The target is a DUF1330 domain-containing protein: MAAYLLIQATIEDMAAFKRYTAVVPQLVQKYGGQYVVMESNHVLLEGKHKPGSVVLSTWPDEAAAQKFWQSDEYSAAKQLRHGSGKFHVMLLHSLGA

The starting binder is a nanobody, numbered sequentially along its chain: EVQLVESGGGLVQPGGSLTLSCAASGFTIDDYFMAWYRQAPGKKRELVAGITDDGQTFYADSVKGRFTISRDNAKNSVYLQMNSLRAEDTAVYYCAATDLRREDPEFVKTYWGQGTLVTVSS

This is the structural model for those sequences.
């Protein structure tokens, strides 16, 4: 059953954030994920929520997404973005489960 | 013209050590994320080690504790100290530079060197 990681971020320090983006795509690929959306200027159709960055990745299952999220390598990469902004991260499941 | 030139590759026995160097020209590395990647025959290129503009480091699990990345901005150079080398470390090693000053996070520009071969063999 496919899983998704949805990241919504407000970037306050782009250099700090880019240290993270220099590493993480290789880790996503290594752990079996694939990016579906990377958006820095989404169209807001309703409401007031407008994160500056929206990233959606797809994973073969929740176990793969959790292995990536909990890995020592991702933990090290995540420290590179410390203080770079505000992040909301959600693990989502496909309907066809 | 932007160039990254790797050096220091060669043949080494298991358990041995090697230091790779990467000299940059045409730009200063000060605001760049500097990294070493490697590619073994028939394998995907993988990130081995990285170092941020302010000196934070990243290592792949496969090399952590054995490899050390460093930068010397005055010499416009980056180094990879490789200790306790193993046969599986055999690969072409590439220096890479990623510009941290670009405003758009979706468009990451990375400059690549031509690579230096490391062979770990008896």
């Amino acid at each position: 059953m496919a899983a998704y990681l949805l990241i919504q971020a407000t970037i306050e320090d782009m250099a700090a954030f880019k240290r993270y983006t220099a590493v993480v795509p290789q880790l996503v690929q290594k752990y079996g994920g694939q990016y579906v959306v990377m958006e820095s200027n989404h169209v807001l159709l309703e409401g007031k929520h407008k994160p500056g960055s929206v990233v959606l990745s797809t994973w073969p299952d929740e176990a793969a997404a959790q292995k990536f999220w909990q890995s020592d390598e991702y933990s090290a990469a995540k420290q590179l973005r410390h203080g770079s902004g505000k992040f909301h991260v959600m693990l989502l499941h496909s309907l066809g489960a | 013209e932007v160039q990254l030139v790797e050096s220091g590759g060669g043949l080494v026995q298991p358990g041995g050590s090697l230091t790779l160097s990467c000299a940059a020209s045409g730009f200063t590395i000060d605001d760049y994320f500097m990294a070493w990647y490697r590619q073994a025959p028939g394998k995907k290129r993988e990130l081995v080690a990285g170092i941020t503009d302010d000196g934070q480091t990243f290592y792949a699990d496969s090399v952590k504790g054995r490899f050390t990345i460093s930068r010397d901005n005055a010499k416009n150079s980056v180094y990879l100290q490789m200790n306790s080398l193993r046969a599986e470390d055999t690969a072409v090693y590439y220096c890479a530079a990623t510009d941290l000053r670009r405003e758009d996070p979706e468009f990451v520009k990375t400059y690549w060197g031509q690579g230096t071969l490391v062979t770990v063999s008896s």

All structures and binding effects described here are computed predictions rather than experimental measurements.

Round 1 makes L100I and E106Q in the binder's CDR3 loop. L100 rests against target K18 and R19, while E106 touches target M38 and lies near the similarly charged E39. The variant is predicted to lose much of its affinity. It has no reliable pose in which to examine new contacts, and the starting sequence remains the working design.

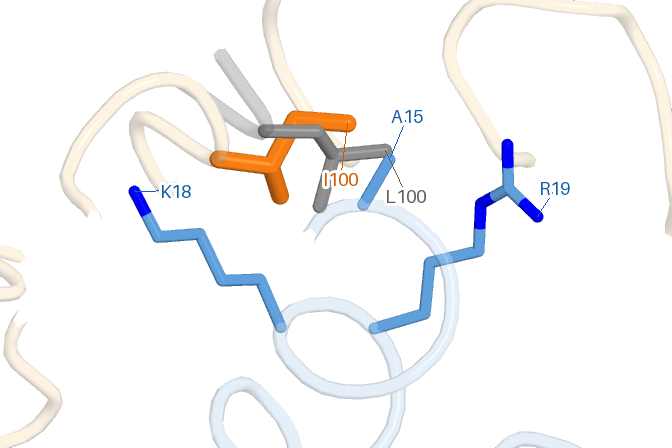
Binder L100I beside target A15, K18 and R19, with the old side chain gray, the new one orange and target residues blue. Only one of the repeated predictions is pictured each time, with dashes for its possible hydrogen bonds; the text follows the consensus of the predictions, so the two can differ.

Round 2 combines F33I in CDR1 with E106I. The F33 ring covers A22 and V23 on a target helix, and E106 meets M38 on a target strand. Modelled engagement of the target wanes sharply, and the binder cannot be placed with confidence. Isoleucine may cover the helix less well than a flat ring, although either substitution could be responsible.

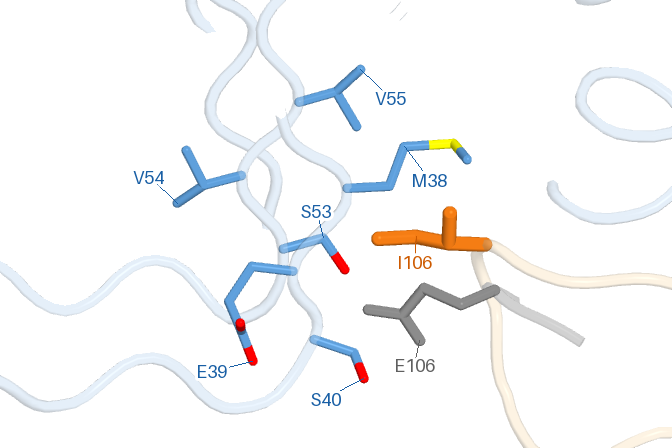
Binder E106I with target M38, E39, S40, S53, V54 and V55.

Round 3 tests T52D alone, at a CDR2 threonine that lies against target R19. For the binder carrying T52D, predicted association is strongly disfavored relative to the working design. No dependable complex emerges, even though aspartate can pair with arginine. Binder D53 and D54 already form salt bridges with R19, so another carboxylate may crowd negative charge into the loop.

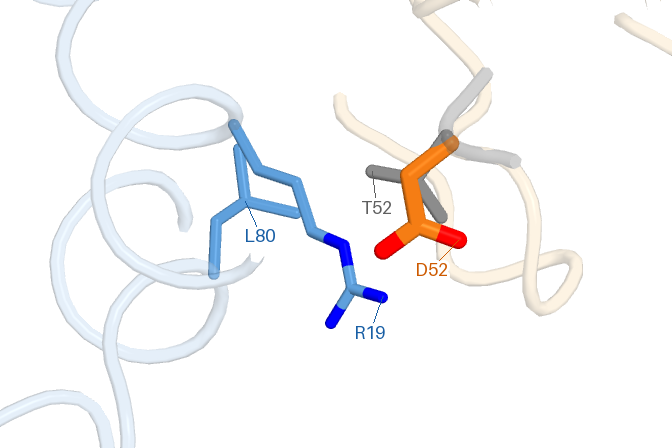
Binder T52D with target R19 and L80.

Round 4 introduces R101D, E103F and E106H in CDR3. R101 only grazes target K18, E103 brushes target M14, and E106 sits against target M38. Computed binding is severely impaired. The variant's placement is uncertain, and with several loop charges changing together, the cause is unresolved.

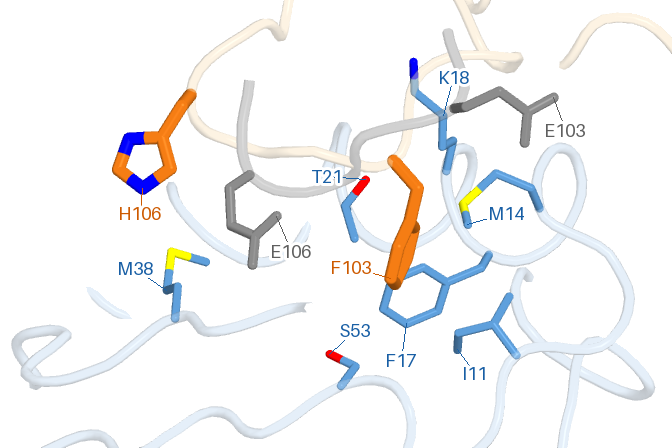
Binder E103F and E106H, laid onto the earlier pose, near target M14, F17, K18, T21 and M38.

Round 5 brings together D54Q, D99W and L100W. D54 forms a salt bridge with target R19, D99 has a backbone hydrogen bond with target K18, and L100 touches both of these basic residues. Predicted binding moves steeply downward, with no credible bound arrangement. Removing a charge pair and fitting adjacent tryptophans into the loop are both plausible costs.

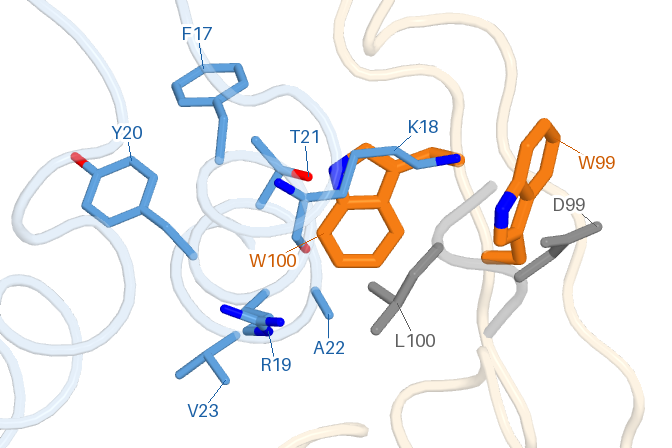
Binder D99W and L100W, laid onto the earlier pose, along target F17 through V23.

Round 6 pairs E103F with E106Y, replacing the glutamates beside target M14 and M38, respectively. The variant is expected to have far lower affinity than the working design. Its contacts cannot be assigned, but removing the acid near target E39 is evidently not sufficient in this combination.

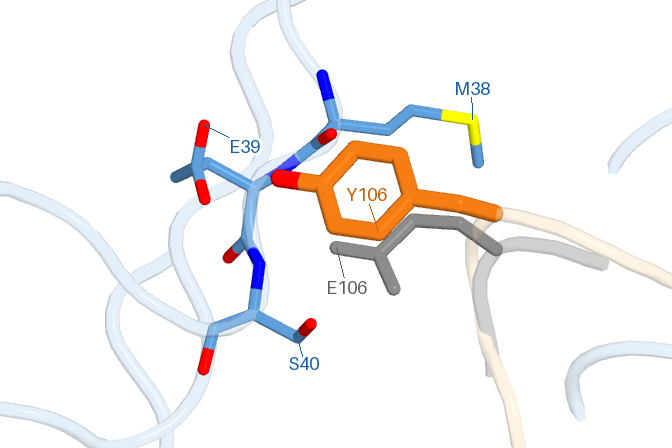
Binder E106Y, laid onto the earlier pose, with target M38, E39 and S40.

Round 7 makes T52M and E106K, where T52 touches target R19 and E106 lies by target M38 and E39. Predicted engagement weakens greatly. Lysine could in principle complement E39, but there is no trustworthy pose to show such a pairing or to indicate which substitution is at fault.

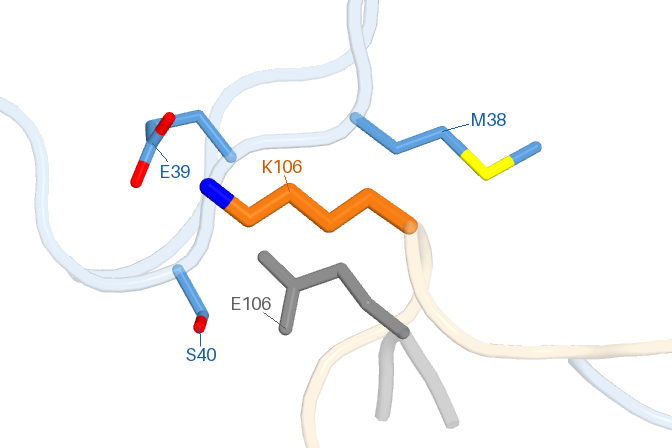
Binder E106K with target M38, E39 and S40.

Round 8 tests L100Q alone, at the leucine resting on target K18 and R19. For this binder, modelled association is heavily disfavored, and the complex is poorly defined. Lysine and arginine have long hydrocarbon stems beneath their charged tips, and these probably suit leucine better than a polar amide.

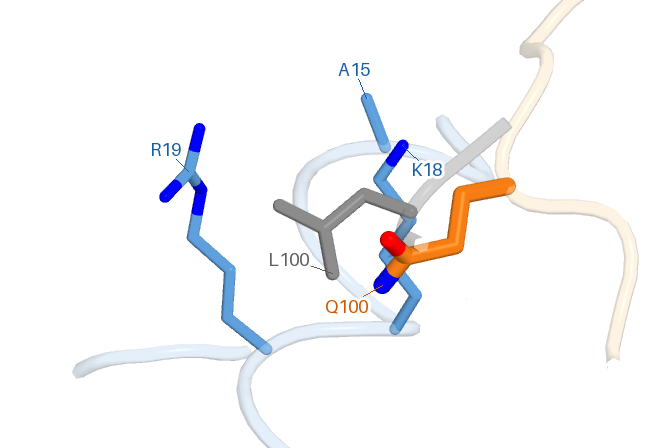
Binder L100Q with target A15, K18 and R19.

Round 9 combines F58N, R102P and P105R. F58 in CDR2 nestles against target V23, L27 and E73, R102 has a backbone hydrogen bond with target K18, and P105 touches target S40. Predicted binding is greatly impaired, and no reliable geometry results. Asparagine would give up the ring's nonpolar surface and proline could distort CDR3, but no substitution here is tested separately.

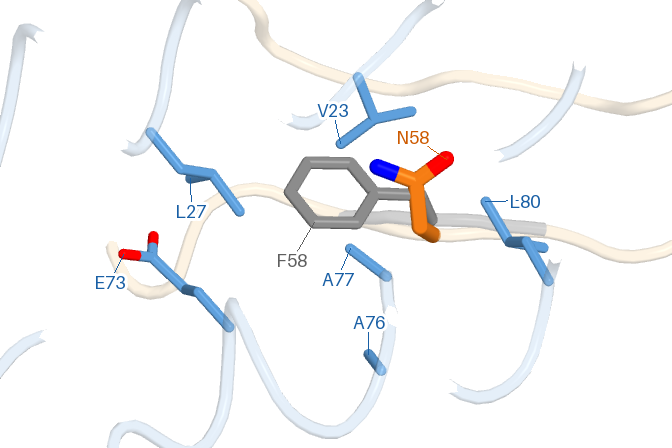
Binder F58N, laid onto the earlier pose, among target V23, L27, E73, A76, A77 and L80.

Round 10 makes L100Y, again changing the side chain that meets target K18 and R19. The predicted direction for binding is sharply downward. The binder finds no convincing position on the target. Taken with L100Q, this suggests a preference for leucine's aliphatic shape, consistent with the combinations containing L100I and L100W.

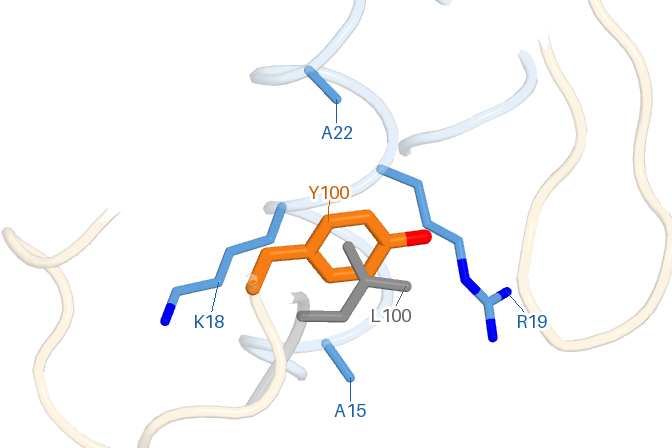
Binder L100Y with target A15, K18, R19 and A22.

Round 11 introduces D54Y and R102L. D54 pairs with the charge of target R19, and R102 shares a backbone hydrogen bond with target K18. The variant is predicted to suffer a large loss of affinity, and its pose is unresolved. As in round 5, the missing salt bridge is a possible cause that has not been isolated.

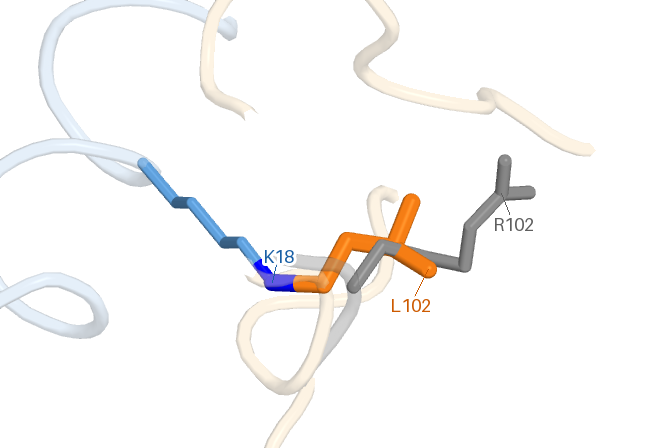
Binder R102L with target K18.

Round 12 tests V108L, at a CDR3 valine that has no consistent contact with the target. Modelled engagement intensifies, and the variant becomes the working design. Leucine makes no lasting contact either, and binder L100 loses touch with target R19, so the contacts do not explain the gain.

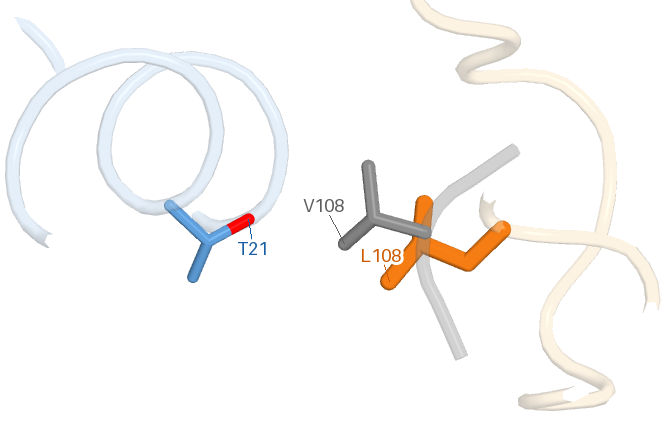
Binder V108L with target T21.

Round 13 adds T52F and E106F. In the working design, T52 lies against target R19, while E106 no longer has a stable target partner. For the binder carrying both, predicted association is favored, and both are carried forward.

F52 keeps the contact with target R19 and also reaches L80. F106 settles among helical F17 and T21 and strand residues M38, E39, S53 and V55 of the target. Binder Q56 gains a hydrogen bond to target R19 and binder P105 a backbone hydrogen bond with target T21, while binder D54 stops packing against R19. An uncharged ring in a largely nonpolar pocket is a likely contributor, though the substitutions are not separated. The similar tyrosine in round 6 may have been hindered by its hydroxyl, by E103F or by the absence of V108L.

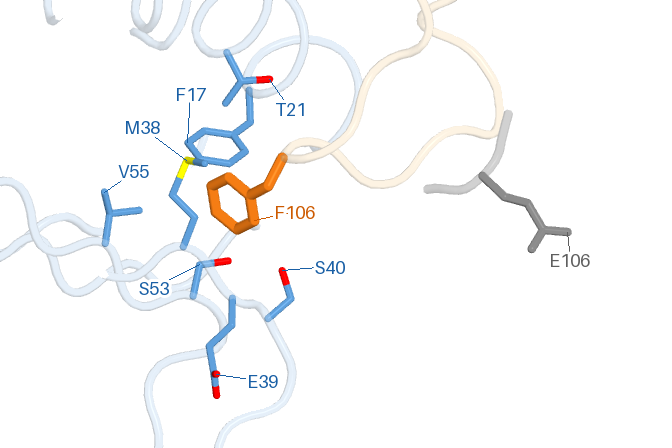
Binder E106F, with the old binder laid onto the new pose, among target F17, T21, M38, E39, S53 and V55.

Round 14 makes L108I, at a leucine that now rests on target A22. Computed binding is impaired, so leucine stays. Isoleucine touches target T21 instead. Binder L100 gains contact with target A22 but loses its backbone hydrogen bond with target K18, as binder D104 and F107 acquire such bonds. Branching next to the backbone, shared by isoleucine and the original valine, may hold CDR3 in a less suitable shape.

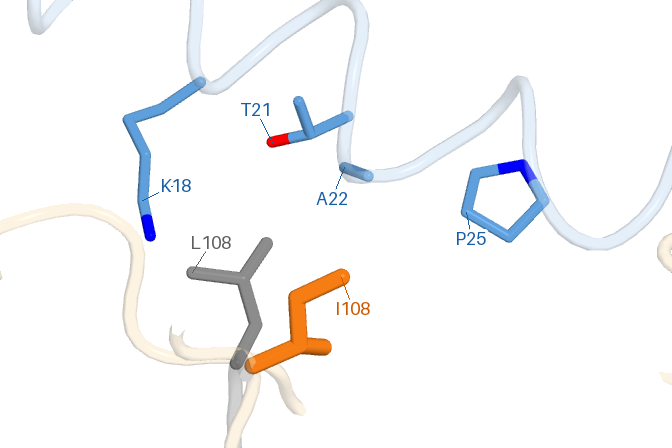
Binder L108I with target K18, T21, A22 and P25.

Round 15 pairs F33L with E103R. F33 spans target A22 and V23, and E103 now has a backbone hydrogen bond with target K18. Predicted binding shifts far downward, and neither substitution is kept.

L33 reaches only target A22, and R103 merely skims K18. Binder D53 loses its salt bridge with target R19. In the binder framework, L47 leaves target V23 and Q26 for a backbone hydrogen bond with E73, and K44 meets target K30. Such scattered changes suggest that the whole binder shifts, perhaps because leucine supports the helix less well or because arginine adds positive charge near K18.

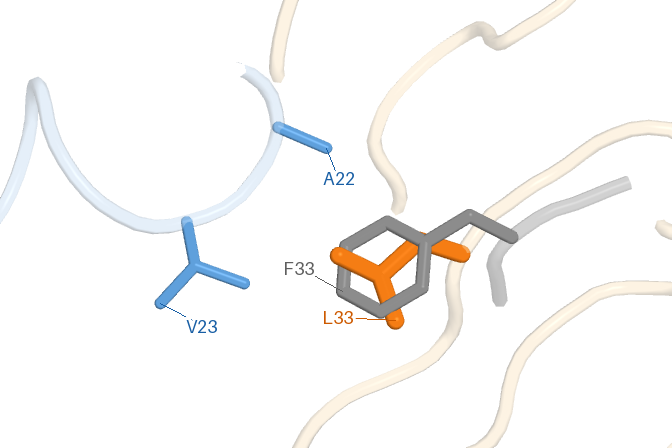
Binder F33L with target A22 and V23.

Round 16 tests T110K, at a CDR3 threonine without a regular target contact. The variant is expected to keep about the same affinity, and the working design is unchanged. Lysine makes only glancing contact with target A22, as would fit a position at the edge of the interface.

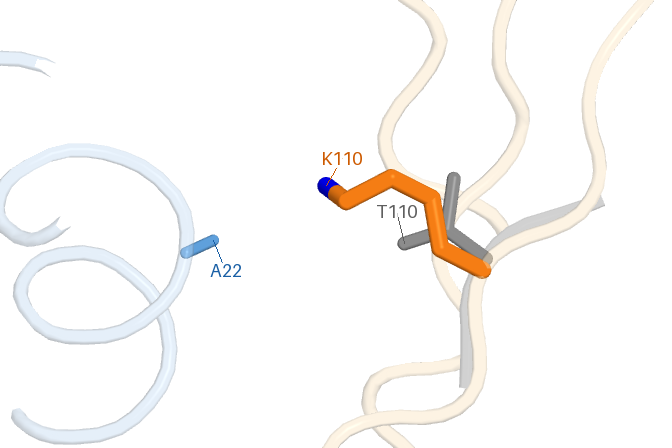
Binder T110K with target A22.

Round 17 combines F52T, R102S and P105I. F52 touches target R19 and L80, and R102 now only brushes target K18. P105 lies against target M14, F17 and K18, with a backbone hydrogen bond to T21. Modelled engagement strengthens, and all three substitutions enter the working design.

The restored T52 touches R19 alone, S102 forms a backbone hydrogen bond with K18, and I105 keeps the partners of the proline. Binder D54, F107 and L108 gain packing against target R19, M38 and K18, respectively. Binder Q56 loses its hydrogen bond to R19, while binder F58 and F106 release target A76 and T21, respectively. Replacing a rigid proline and a bulky, positive arginine may let CDR3 fit more closely around K18, but no single substitution can be credited. Phenylalanine at binder position 52 appears dispensable in this setting.

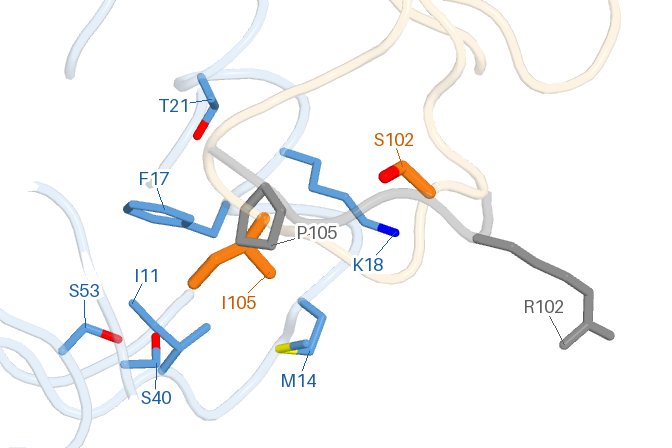
Binder P105I and R102S near target I11, M14, F17, K18 and T21.

The best design overall is that of round 17, which differs from the start by R102S, P105I, E106F and V108L. It has a confidently modelled interface and is predicted to bind far better than the starting nanobody.

Its sequence is: EVQLVESGGGLVQPGGSLTLSCAASGFTIDDYFMAWYRQAPGKKRELVAGITDDGQTFYADSVKGRFTISRDNAKNSVYLQMNSLRAEDTAVYYCAATDLRSEDIFFLKTYWGQGTLVTVSS

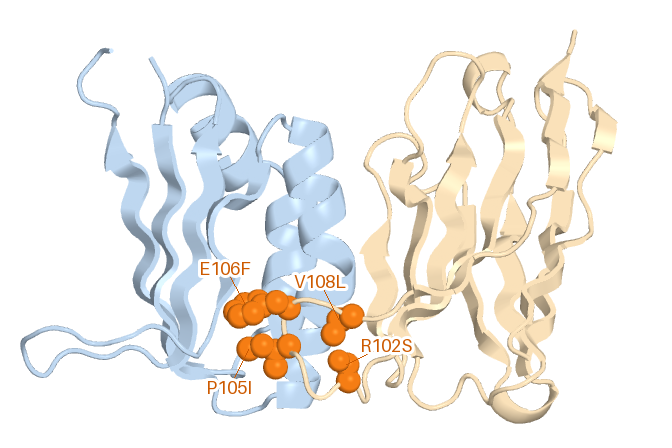
The whole final complex, with the target pale blue, the binder pale orange and side chains that differ from the start as orange spheres.

For this target, the predictions favor a hydrophobic CDR3 surface that spans the helix around target K18 and the neighboring strands. Binder F106 supplies a ring between target F17, M38 and V55, supported by binder I105 against target M14 and F17 and binder F107 against M38. Leucine is preferred at binder positions 100 and 108, and backbone hydrogen bonds tie the loop to target K18 and T21. Outside CDR3, the favored designs retain aromatic F33 over target A22 and V23, aromatic F58 over target V23 and L27, and nonpolar L47 against target V23 and Q26. Target R19 is met by the binder's acidic D53 and D54, beside an uncharged residue at 52.

The clearest things to avoid, each predicted from a single substitution, are aspartate at binder position 52, glutamine or tyrosine at 100, and valine or isoleucine at 108. Shrinking binder F33 or F58 and removing the charge of D54 also appear unfavorable, although that evidence comes only from combined substitutions.